A nanobody against a Spirabiliibacterium surface-adhesin E family protein

The nanobody covered a mixed surface on its target, a surface-adhesin E family protein from Spirabiliibacterium: largely hydrophobic strands, the loops around them, and the start of a helix.

Target sequence: MKKWIIFCLGMCSLSTWANQWHYIADTLTGDKIYINLQRSRVLTDRVWVKVNFKKPRNDLGEQKGITHLMMEYQYSCDDWTIANRQTLIYGKHNKKIGQETNKKPQAQPMPDTAKDGILKTICRK

Starting nanobody: QVQLVESGGGPVEAGGSLRLSCAASGRTSSIYAMAWFRQAPGKEREFLSVLRWSDGSTSIADSVKGRFTMSRDPAKITVYLQMNGLKPEDTAVYYCAAALSALFPSGRDDLWYDDWGQGTQVTVSS

Numbering runs sequentially along each chain, not by an antibody scheme, and residues belong to the nanobody unless marked as the target's. Initially, the CDR3 loop made most contacts, with L103 and W112 against target L69 and its neighbours, and D114 paired with target K115. Framework residues R45, Y95 and W116 met target M110.

Nothing was measured in a laboratory: all structures and outcomes were computed. Each mutant was compared with the parent sequence, meaning the best design up to that point.

Mutant 1. P105V/S106T was predicted to bind far better and became the parent sequence. V105 gave up proline's contact with target L60, but T106 hydrogen-bonded to the backbone of target D59, where serine had only grazed target R57. F104 also settled against target L60 and L69. Removing a rigid proline may have let the loop refit, though neither edit was tested alone.

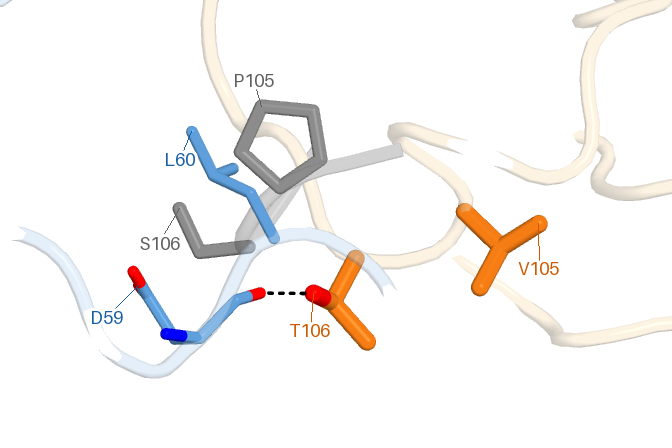
P105V/S106T near target D59 and L60, with the old binder laid onto the new pose, old side chains gray, new ones orange and target residues blue. These views use one predicted model apiece and draw its polar contacts as dashes; the discussion ignores those that don't recur across predictions.

Mutant 2. D110H was predicted to bind far worse. Aspartate had rested against target L28 and T113 and hydrogen-bonded to the backbone of target A114; with histidine, no reliable pose emerged. A small, negative side chain suits the exposed backbone amides at a helix start, a role the bulkier ring probably could not fill.

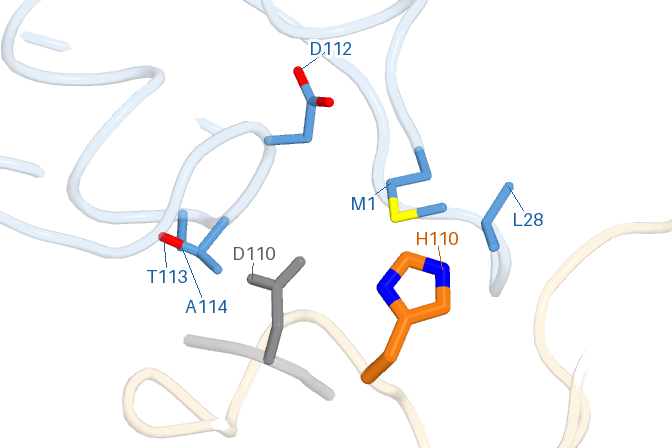
D110H with target L28, D112, T113 and A114.

Mutant 3. With L100R/L111F, predicted binding was far worse. Arginine kept leucine's contact with target K104. L111 had touched target A114 and K115, whereas F111 reached target I33, V51, M71 and A114, and F104 lost target L60. The ring may have displaced the loop, but this pair could not separate the edits.

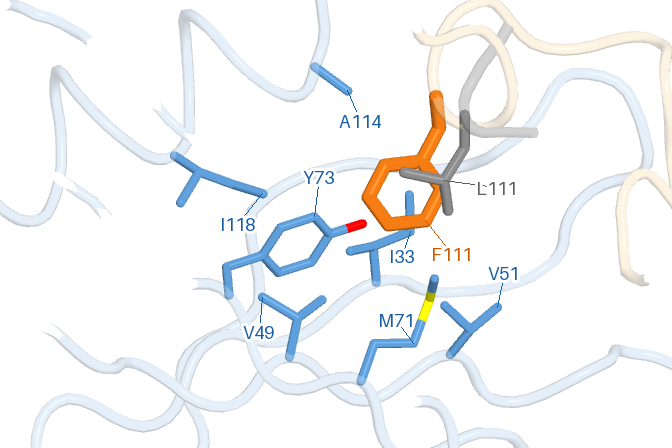
L111F, from the double mutant, among target I33, V51, M71 and A114.

Mutant 4. L111F alone was also predicted to bind far worse, so it needed no help from L100R to do harm. The ring reached the same hydrophobic residues, F104 again left target L60, and D110 lost its hydrogen bond to target A114. Extra bulk apparently bought local contact at the expense of its neighbours.

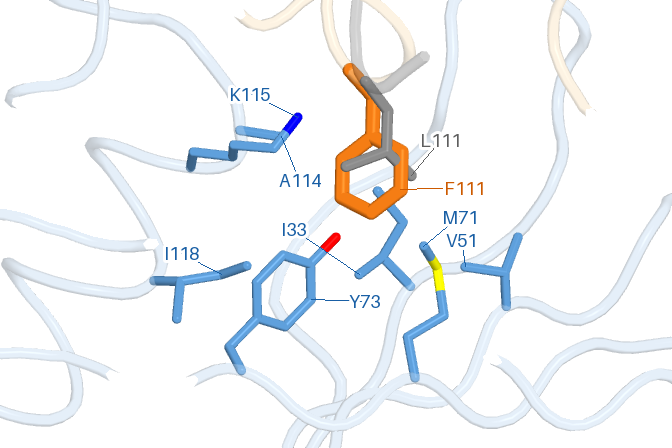
L111F with target I33, V51, M71, A114 and K115.

Mutant 5. F104A/G107Q left predicted binding about the same and was not kept. Alanine lost the ring's contacts with target L60, L69 and T87, while Q107, like glycine, only skimmed the surface. W112 left target F53, but T106 gained contacts with target D59. Either the F104 ring was dispensable or other changes offset its loss.

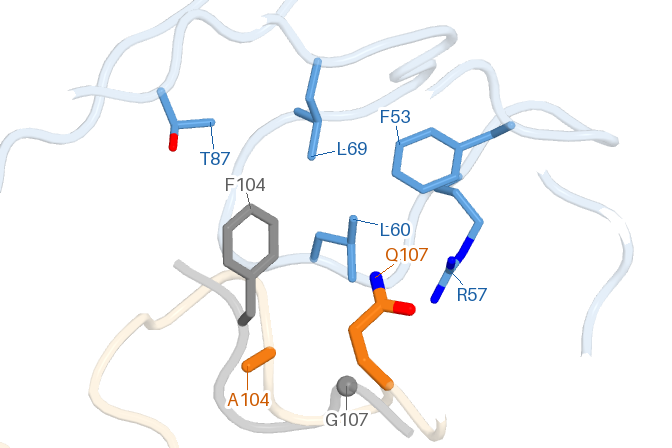
F104A/G107Q near target F53, R57, L60, L69 and T87.

Mutant 6. The D110S mutant was predicted to bind far worse. Serine retained the contact with target T113 and the hydrogen bond to target A114, but lost target L28. Y113 also lost its backbone bond to target K115, and D114 its packing against target K104. Hydrogen bonding alone seemed insufficient without aspartate's charge or shape.

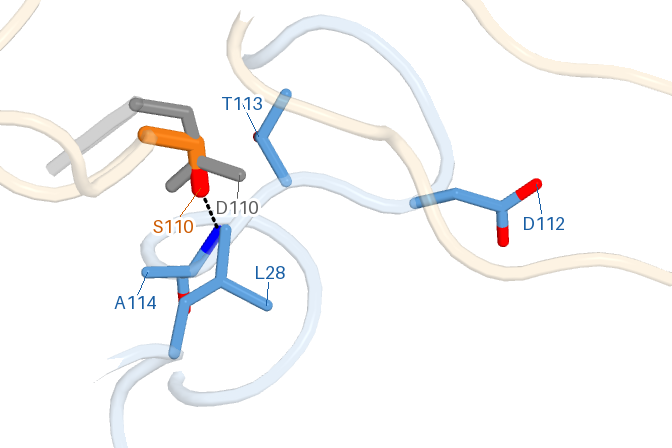
D110S beside target L28, D112, T113 and A114.

Mutant 7. D114G made predicted binding far worse. Aspartate had formed salt bridges with target K104 and K115, and the glycine mutant could not be placed reliably. Losing a negative charge between two lysines was the likely cause, perhaps compounded by a looser backbone.

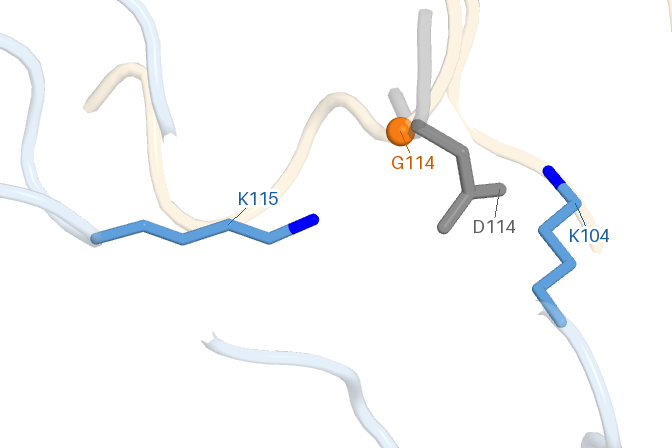
D114G with target K104 and K115.

Mutant 8. A102K was predicted to bind better and joined the parent sequence. Alanine had brushed target G61 and E100, and lysine only brushed the latter, so direct contacts did not explain the gain. Longer-range attraction to that glutamate was one possibility.

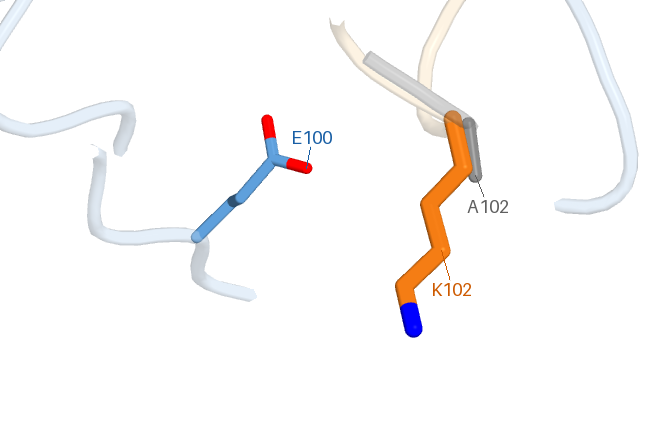
A102K near target E100.

Mutant 9. For V105N/D109T, the prediction was far worse binding. N105 lost valine's backbone hydrogen bond with target L60. T109 still touched target T27 but lost aspartate's packing and hydrogen bond at target L28, and L103 and F104 shifted partners. Links to two target loops had weakened together, so either edit could have been responsible.

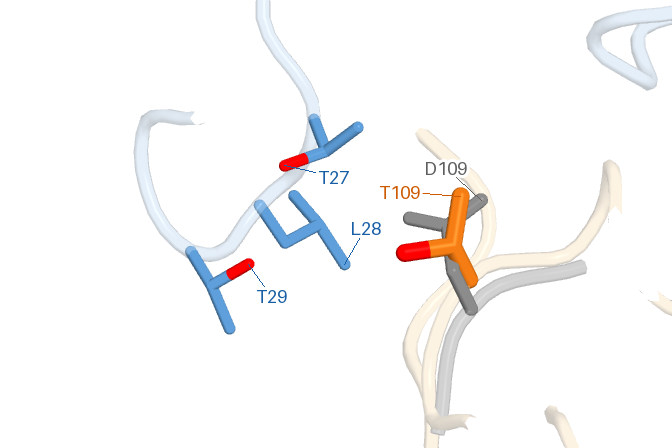
D109T beside target T27, L28 and T29.

Mutant 10. K102R/L103N was predicted to bind worse. Arginine, like lysine, hardly reached target E100. Leucine had lain across target T87, I89 and E100; asparagine lost the threonine contact and hydrogen-bonded to the glutamate. That bond may not have repaid the loss of nonpolar packing, although arginine's share was unknown.

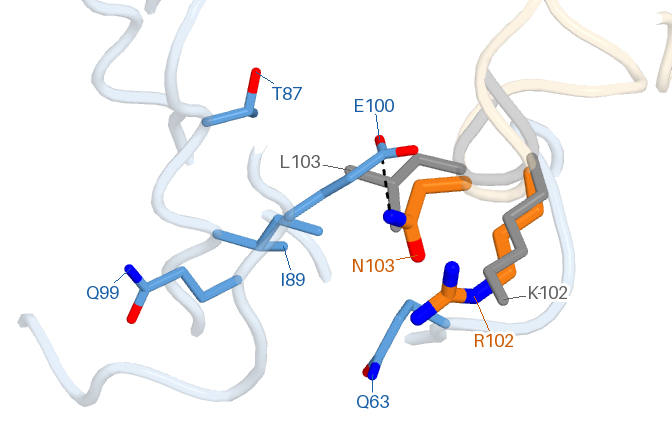
K102R/L103N with target T87, I89, Q99 and E100.

Mutant 11. L111I gave worse predicted binding. Both side chains rested on target A114, leaving no explanation in the contacts. Isoleucine branches closer to the backbone and may have fitted less comfortably among this parent's side chains.

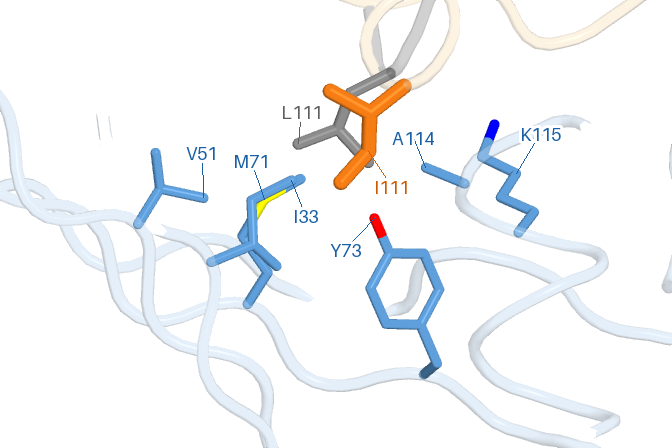
L111I among target V51, M71, A114 and K115.

Mutant 12. L111I/W112F was predicted to bind better, and both edits were carried forward. I111 touched target M71 as well as A114. F112 kept tryptophan's contacts with target L60 and L69 but released target F53 and M71. Meanwhile D109 gained a hydrogen bond to target T29, and F104 reached target I89. Since L111I alone had hurt, W112F made the difference in this background, perhaps by leaving room for isoleucine.

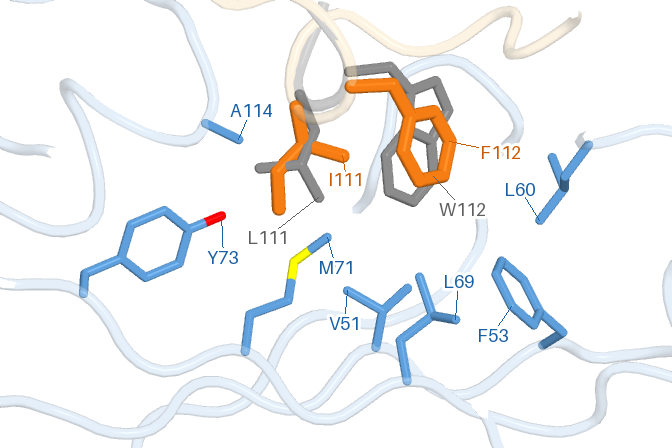
L111I/W112F with target F53, L60, L69, M71 and A114.

Mutant 13. Predicted binding became far worse with L103H/G107L. L103 had spanned target T87, I89, Q99 and E100, whereas histidine merely grazed the glutamate, and L107 found no lasting partner. S101 lost its hydrogen bond to target E100, and F104 left target L69 and T87. A polar ring probably suited these strands poorly, though replacing glycine could also have strained the loop.

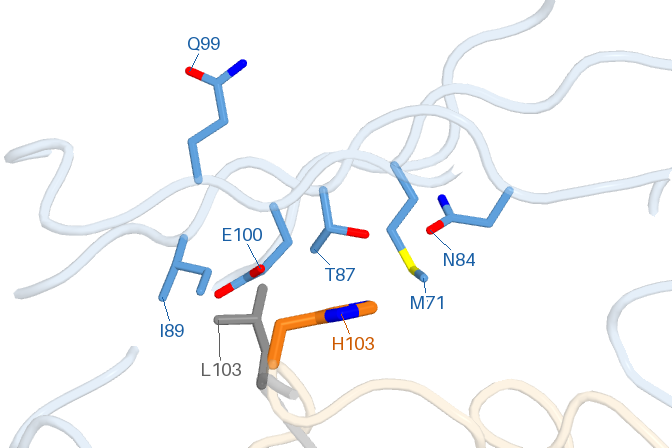
L103H near target T87, I89, Q99 and E100.

Mutant 14. D110S/F112S was predicted to bind far worse. No dependable pose remained, where D110 had held the target's helix start and F112 had covered target L60 and L69. D110S had already been very damaging alone, so the cost of removing the ring was unclear.

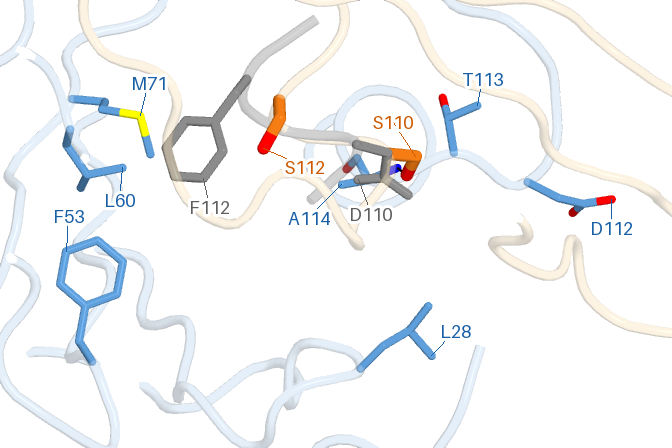
D110S/F112S with target L28, F53, L60, T113 and A114.

Mutant 15. L100F/F112I gave far worse predicted binding. F100 leaned on target K104, which leucine had only brushed, but I112 lost the contacts with target L60 and L69. L103 moved onto those leucines, abandoning target T87 and E100. Position 112 may have needed an aromatic ring's reach, although L100F could have contributed.

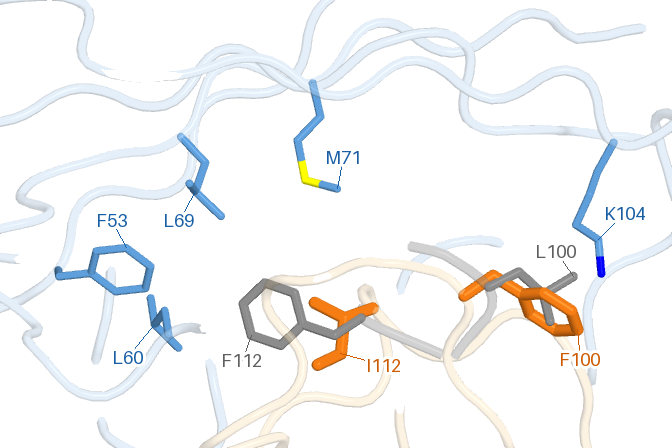
L100F/F112I near target L60, L69 and K104.

The best design overall was mutant 12, which carried A102K/P105V/S106T/L111I/W112F and was predicted to bind far better than the starting nanobody, with a confidently modelled interface.

Final sequence: QVQLVESGGGPVEAGGSLRLSCAASGRTSSIYAMAWFRQAPGKEREFLSVLRWSDGSTSIADSVKGRFTMSRDPAKITVYLQMNGLKPEDTAVYYCAAALSKLFVTGRDDIFYDDWGQGTQVTVSS

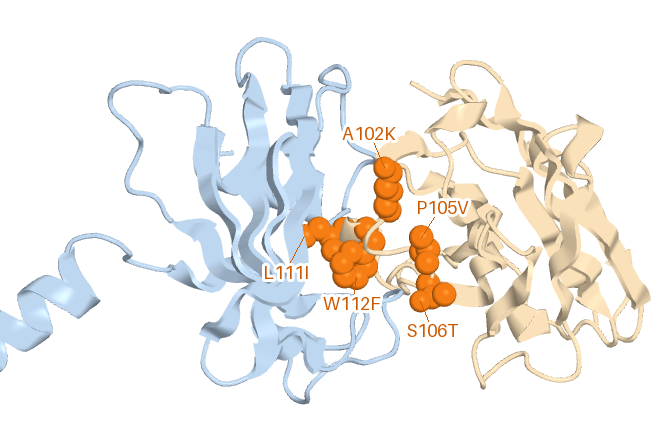
The whole final complex, with the target pale blue, the binder pale orange and side chains that differ from the start as orange spheres.

The predictions favored a CDR3 with acidic anchors around a closely fitted hydrophobic centre. The clearest needs were aspartate at 110, facing the helix start at target A114, and at 114, between target K104 and K115. Paired edits gave less direct support to D109 against the target's L28 loop, V105 and T106 along its L60 loop, and leucine at 103 on the strands. Lysine was preferred to alanine at 102, near target E100. In the centre, isoleucine at 111 did best together with phenylalanine at 112. The framework contacts with target M110 persisted but were never varied.

The predictions argued against removing either anchoring aspartate, placing phenylalanine at 111, or pairing I111 with W112. More tentatively, they disfavored polar side chains at 103 and nonaromatic ones at 112. On this surface, they favored side chains that fitted together over those that simply touched more of the target.